The target is an Asp23/Gls24 family envelope stress response protein from Bacillota. Its binding site is a mostly helical surface, with contributions from a strand and nearby loops.

Target sequence: MALFKRVPSDGQKGKVSYNSGIVSGIISLAVSEIEGVELLQGKKRGLKLYFEKEGIYADISVKVDYGYNVPEVAFKIQQSVKHNVEAMTEYKVAKVDVYVVGVEFLDHAVEQ

Starting 69-residue minibinder: GEELEKEFEELIKEFQAAFSTKTLKAIIKMVKEFMEASRNTEDPEEVEEMIKQFIKILKNFLELKKKKQ

A model of the two together, with the target as the first chain:
């Protein structure tokens, strides 16, 4: 329904101060700061989050711009997502898996 | 309320000064999704809490960017 959720006084959702929408938003911002990578378009942006007792498991599907080193970009995403989520929320990040689903070709973008 | 809306607008101006076009586009999309979610929320108290949480997230992201300076 919404990106945000009220914390119920009698709720049983572990650390109920945040929800997947907020964490997804933070991940989107973190990825946007990394050169050479784009999140997928659409409702979920290629993001899947699993909230477990040891921390969040994040599956992140991206396209990498032509000419960028895929393993290097994937590593930057993992580091940035863990850092930003843990810095902005009470959650710990247990694992970040990055899936490169395609390459983005930009040399035809002359539409001024 | 109006105080939160004004605070939000001032924060967006700081973002425009601090971030690249790519990041600003991502922020705008996130803001648009947030605004749609808030409009679909019936409880005014829930909406106010949503706004406070969203502003806090944006402020934290801005502060992290400033620390890289």
């Amino acid at each position: 329904m919404a990106l945000f959720k009220r914390v119920p006084s009698d709720g049983q959702k572990g650390k109920v101060s945040y929800n997947s929408g907020i964490v997804s938003g933070i991940i989107s911002l973190a990825v946007s700061e990394i050169e050479g990578v784009e999140l997928l378009q659409g409702k979920k942006r290629g993001l899947k989050l699993y909230f477990e007792k040891e921390g969040i498991y994040a599956d992140i599907s991206v396209k990498v711009d032509y000419g960028y080193n895929v393993p290097e970009v994937a590593f930057k995403i993992q580091q940035s997502v863990k850092h930003n989520v843990e810095a902005m929320t009470e959650y710990k990040v247990a694992k970040v898996d990055v899936y490169v689903v395609g390459v983005e070709f930009l040399d035809h973008a002359v539409e001024q | 309320g109006e105080e939160l809306e004004k605070e939000f607008e001032e924060l967006i101006k700081e973002f425009q000064a601090a971030f690249s076009t790519k990041t600003l586009k991502a922020i705008i999309k996130m803001v648009k999704e947030f605004m749609e979610a808030s409009r679909n929320t019936e409880d005014p108290e829930e909406v106010e809490e949503m706004i406070k949480q969203f502003i806090k997230i944006l402020k934290n992201f801005l502060e992290l960017k400033k620390k890289k300076q």

All structures and binding effects here are computed, and none has been tested experimentally. Each design mutates the best design so far and is compared with it. Residues belong to the binder unless marked as the target's.

## Design 1

Histidine goes in place of Lys22, serine in place of Ala26 and glutamine in place of Glu45. Lys22 hydrogen-bonds to the backbone of target Ile34 and Val37, while the others only graze the target. In a word, the prediction is worse. No reliable binding pose emerges, so losing lysine's reach to that backbone is only a possible cause.

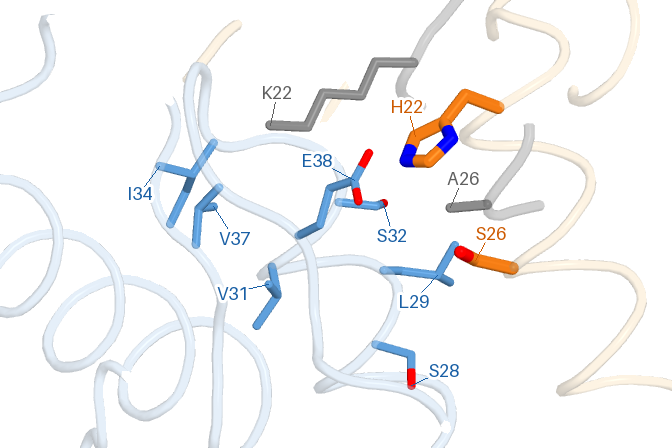
Histidine in place of Lys22 and serine in place of Ala26 (old gray, new orange), near target Ser32, Ile34 and Val37 (blue). Dashes in these pictures mark polar contacts in a single prediction; the discussion ignores those that don't recur across predictions.

## Design 2

This puts lysine in place of Gln16, alanine in place of Ile27 and phenylalanine in place of Met30. Gln16 makes no lasting contact. On helix 2, Ile27 and Met30 rest against target Leu29, and Met30 also covers target Gly25.

The modeled interface is plausibly far more stable, and all three mutations carry forward. The binder shifts, Ala27 only brushes target Leu29, and Phe30 spans target Ile22, Gly25, Ile26 and Leu29. Lys22 gains a salt bridge to target Glu38. The ring probably fills the hollow over the glycine, though its contribution isn't isolated.

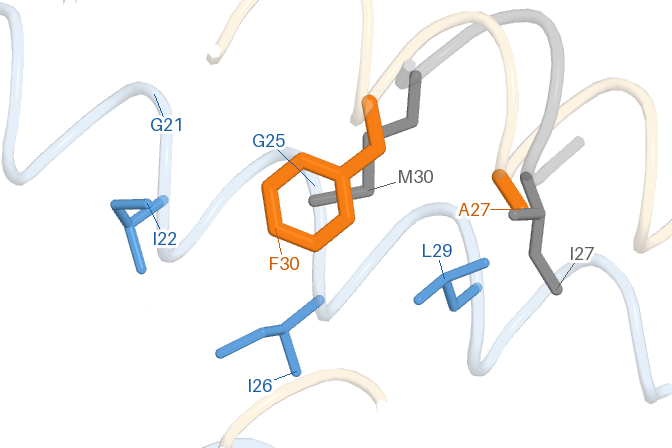
Phenylalanine in place of Met30 and alanine in place of Ile27, near target Ile22, Gly25 and Leu29.

## Design 3

Valine goes in place of Ala26, which skims target Ser28, Leu29 and Ser32, and methionine in place of Ala37, which touches target Tyr18. The pair makes predicted binding stronger and is kept. Val26 now packs against those same neighbors, and Met37 stays on target Tyr18. Either larger side chain may fill space that alanine leaves empty.

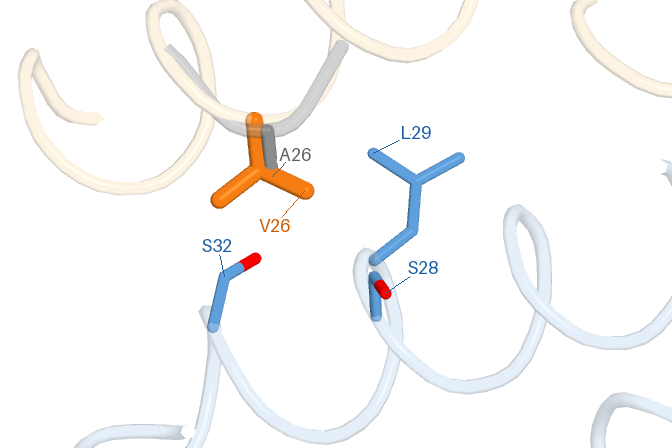
Valine in place of Ala26, beside target Ser28, Leu29 and Ser32.

## Design 4

On helix 3, alanine goes in place of both Lys56, which grazes target Leu3, and Lys67, which has no regular partner. This binder is predicted to engage the target more tightly than the best design so far, so both mutations stay. Neither alanine makes steady contact, leaving the gain unexplained.

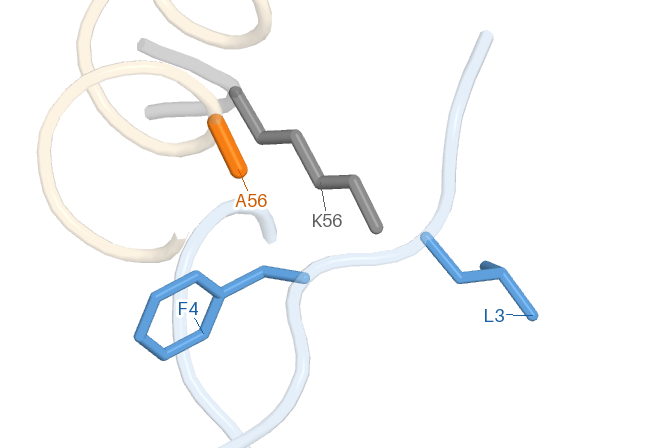
Alanine in place of Lys56, near target Leu3 and Phe4.

## Design 5

Here we have glutamine in place of Val26, valine in place of Gln53 and phenylalanine in place of Lys65. Val26 sits against target Ser28, Leu29 and Ser32, Gln53 touches target Phe4, and Lys65 salt-bridges target Glu33. I'd sum up the prediction as much worse. There is no dependable pose, but crowding at position 26 and losing the charge pair are both plausible causes.

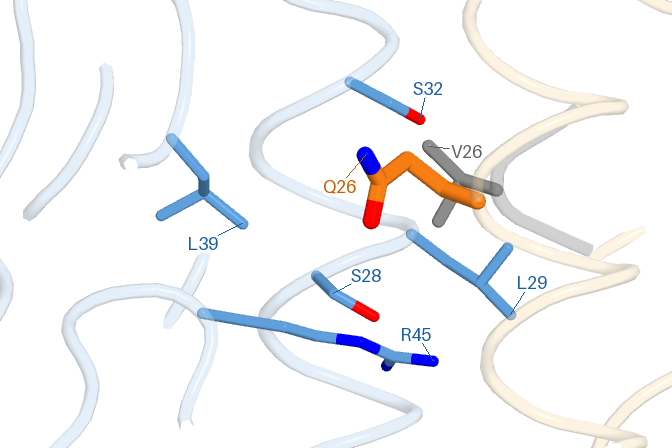
Glutamine in place of Val26, near target Ser28, Leu29 and Ser32.

## Design 6

Isoleucine goes in place of Met50, which lies against target Tyr18, and alanine in place of Phe54, which brushes target Ile22. The interface is predicted to be far less stable. Ile50 touches target Val7 and Tyr18, but Ala54 makes no steady contact and Phe30 leaves target Leu29. Phe54 may help brace the binding helices.

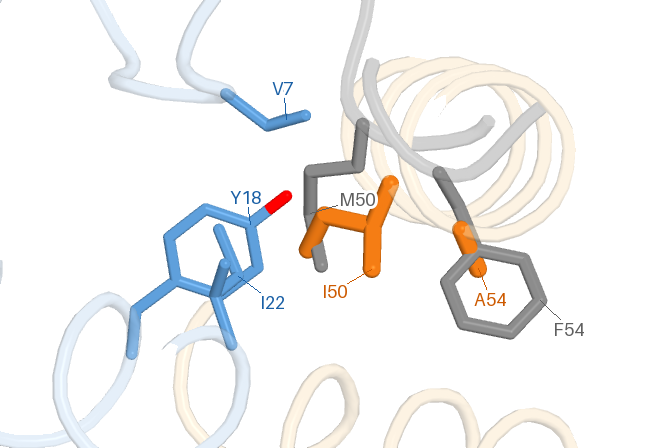
Isoleucine in place of Met50 and alanine in place of Phe54, near target Val7, Tyr18 and Ile22.

## Design 7

This has isoleucine in place of Phe34, which contacts target Tyr18, and alanine in place of Glu63, which is off the interface. Together they make computed binding much weaker. Ile34 only grazes target Ile22, so I suspect the loss of aromatic packing against the tyrosine.

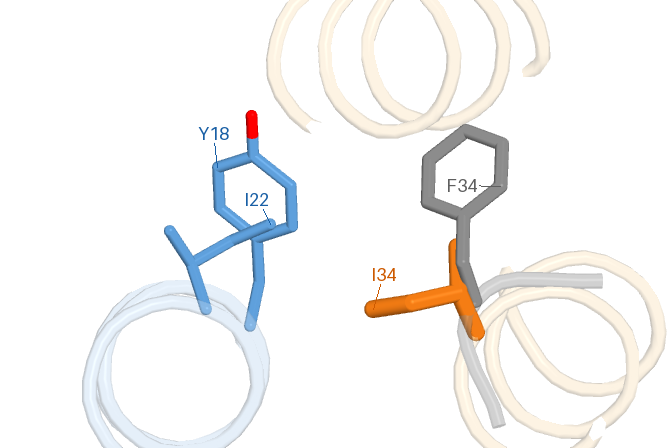
Isoleucine in place of Phe34, near target Tyr18 and Ile22.

## Design 8

Leucine goes in place of the noncontacting Ile12, and glutamine in place of Leu64, which skims target His83, Asn84, Ala87 and Met88. This binder is expected to hold about as tightly as the best design so far, and isn't kept. Gln64 hydrogen-bonds to target Asn84, while Phe61 trades target Glu33 for target Ile26 and Ala30. Gains and losses may cancel.

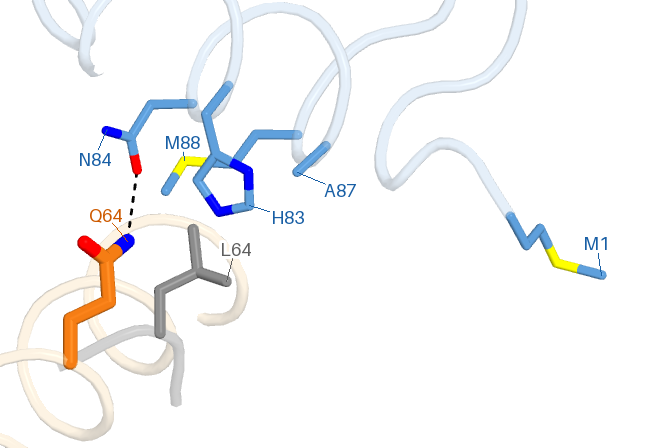
Glutamine in place of Leu64, near target Asn84 and Met88.

## Design 9

Glutamine in place of the lightly touching Leu64 now comes with valine in place of Ile57, which nestles against target Phe4, Ile22 and Ile26. My one-word summary of the prediction is worse. The binder shifts, Gln64 again bonds to target Asn84, and Val57 touches target Ile26 and Met88. Since Gln64 looks tolerated in design 8, valine's shorter reach is the likelier cause.

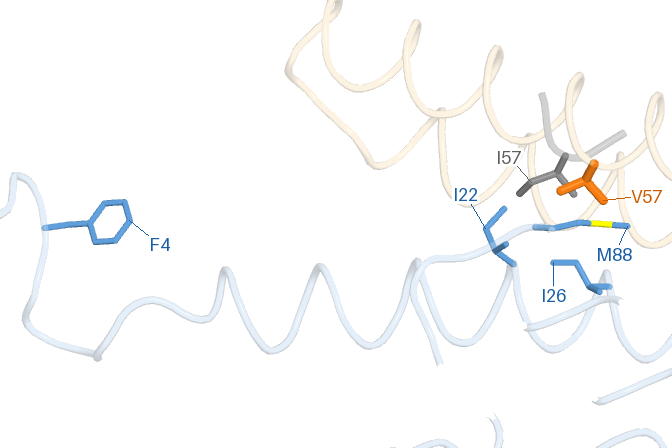
Valine in place of Ile57, among target Phe4, Ile22, Ile26 and Met88.

## Design 10

Lysine goes in place of Glu33, which salt-bridges target Arg45, and leucine in place of Met37, which touches target Tyr18. The modeled interface is plausibly much less stable. Lys33 puts a positive charge near the arginine, Leu37 loses the tyrosine, and the binder moves. Repulsion and lost packing probably both contribute.

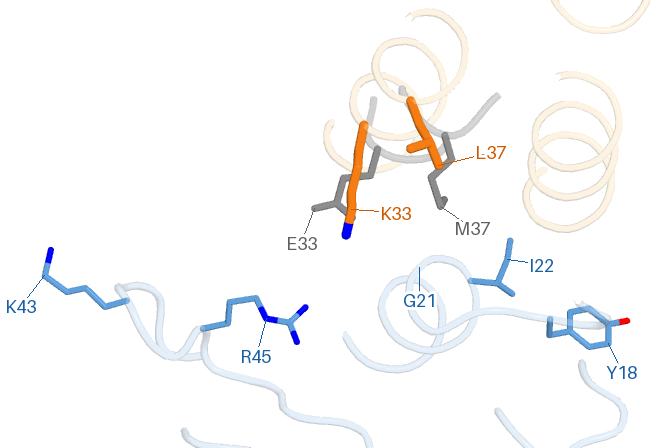
Leucine in place of Met37 and lysine in place of Glu33, near target Tyr18 and Arg45.

## Design 11

Isoleucine again goes in place of Phe34, a partner of target Tyr18, with leucine in place of Ile51 and glutamine in place of Lys68, both noncontacting. These make predicted binding far weaker. Ile34 does pack against target Ile22 this time, which apparently cannot replace the aromatic contact.

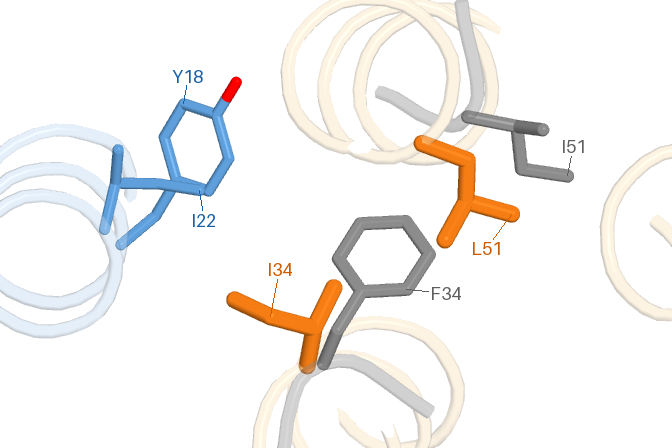
Isoleucine in place of Phe34 and leucine in place of Ile51, with target Tyr18 and Ile22.

## Design 12

Serine goes in place of Asn40 and alanine in place of Val47, both off the interface, with valine in place of Ile57, which contacts target Phe4, Ile22 and Ile26. This binder is predicted to grip far less tightly than the best design so far. Of those partners, Val57 loses only target Ile22. That may matter, though the other mutations could also disturb the binder's fold.

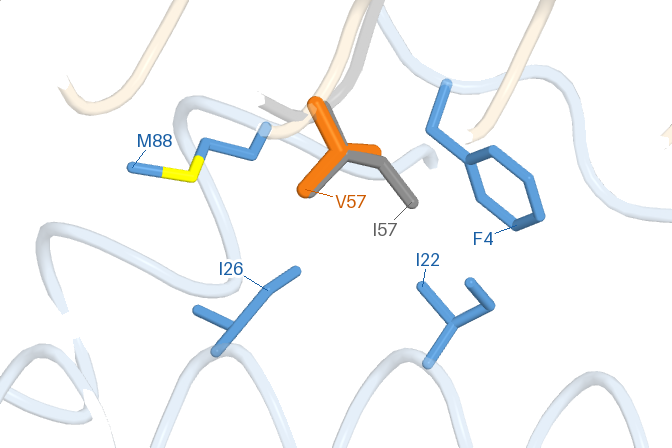
Valine in place of Ile57, near target Phe4, Ile22 and Ile26.

## Design 13

Phenylalanine goes in place of Ala27, which brushes target Leu29, and leucine in place of Phe30, which covers target Ile22, Gly25 and Leu29. In short, the computed result is much worse. Leu30 misses target Ile22, and Phe27 still only brushes target Leu29. A ring seems better placed at position 30 than at 27.

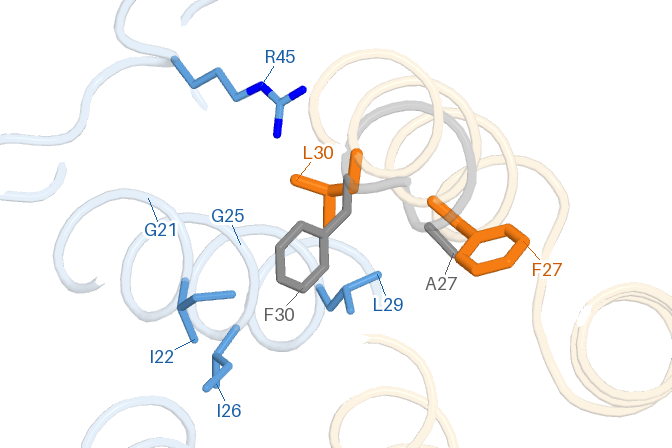
Leucine in place of Phe30 and phenylalanine in place of Ala27, near target Ile22, Gly25 and Leu29.

## Design 14

This combines isoleucine in place of Phe34 (on target Tyr18), valine in place of Ile57 (on target Phe4, Ile22 and Ile26) and glutamine in place of Leu64 (grazing the helix around target Asn84). The modeled interface is plausibly less stable. In a shifted pose, Gln64 bonds to target Asn84, but Ile34 loses contact and both Phe30 and Val57 leave target Ile22. Lost packing probably hurts, although the drop is milder than in designs 7 and 11.

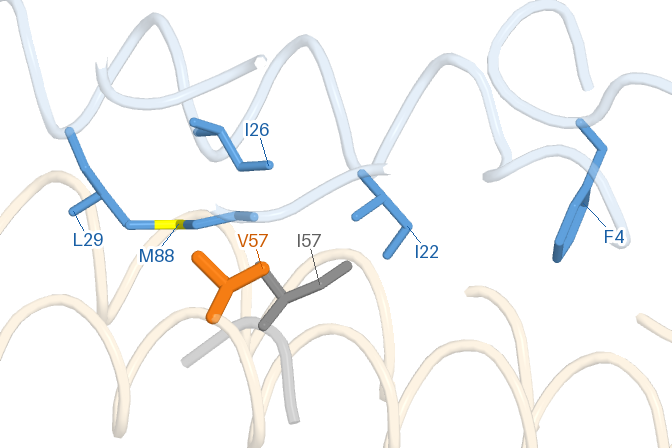
Valine in place of Ile57, with target Ile22, Ile26 and Met88.

## Design 15

Aspartate goes in place of Glu33, the partner of target Arg45, and alanine in place of Met50, which touches target Tyr18. The pair makes expected binding much weaker. Ala50 still meets the tyrosine, but Asp33 loses the salt bridge, suggesting that the charge needs glutamate's length.

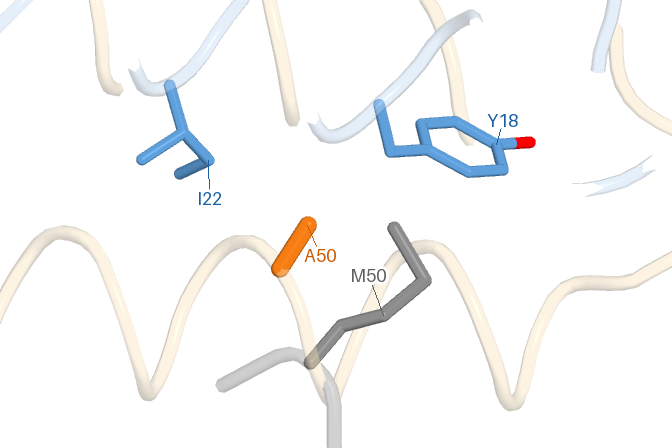
Alanine in place of Met50, near target Tyr18 and Ile22.

## Design 16

Serine goes in place of Gly1, asparagine in place of Lys25 and alanine in place of Gln53. Only Gln53 has a steady partner, target Phe4. This binder is predicted to engage less tightly than the best design so far. Ala53 merely skims target Tyr18, so lost packing against target Phe4 is a reasonable guess.

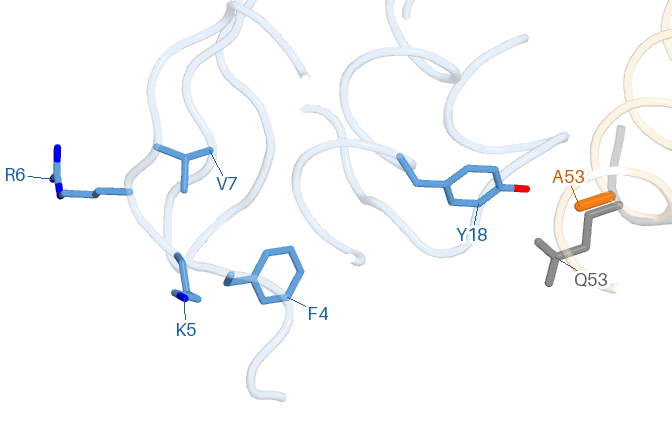
Alanine in place of Gln53, near target Phe4 and Tyr18.

## Design 17

This puts methionine in place of Phe30 (on target Ile22, Gly25 and Leu29), aspartate in place of Asn60 (on target Met1) and methionine in place of the noncontacting Glu63. I'd call the prediction far worse. The binder repositions, Asp60 meets target Met88, and Met30 misses target Ile22. As in design 13, losing the ring is a likely contributor.

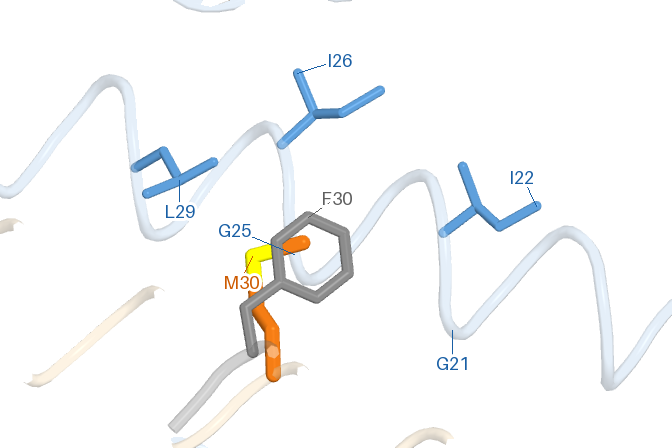
Methionine in place of Phe30, near target Ile22, Gly25 and Leu29.

## What this target wants

The best overall is design 4, predicted to bind far better than the start. It carries Lys16, Val26, Ala27, Phe30, Met37, Ala56 and Ala67.

Final sequence: GEELEKEFEELIKEFKAAFSTKTLKVAIKFVKEFMEMSRNTEDPEEVEEMIKQFIAILKNFLELKKAKQ

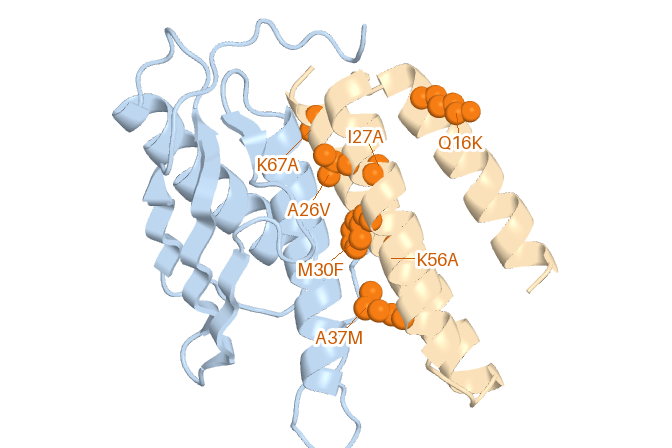
The final complex, with the target pale blue, the binder pale orange and the mutated side chains as orange spheres.

The predictions favor a hydrophobic center: valine at binder position 26, an aromatic ring at 30 over target Gly25, and isoleucine at 57 reaching target Ile22. They also favor Phe34, Met37 and Met50 around target Tyr18, and Gln53 against target Phe4. Around that center, Lys22 bonds to the target's backbone and target Glu38, and Thr23 and Lys65 engage target Glu33, against which Phe19 and Phe61 also pack. The binder's own Glu33 pairs with target Arg45.

Because the mutations come in groups, these individual preferences are inferences. With that caveat, the predictions argue against aliphatic replacements at 30 or 34, smaller side chains at 53, 54 or 57, and shortening or reversing the charged side chain at binder position 33.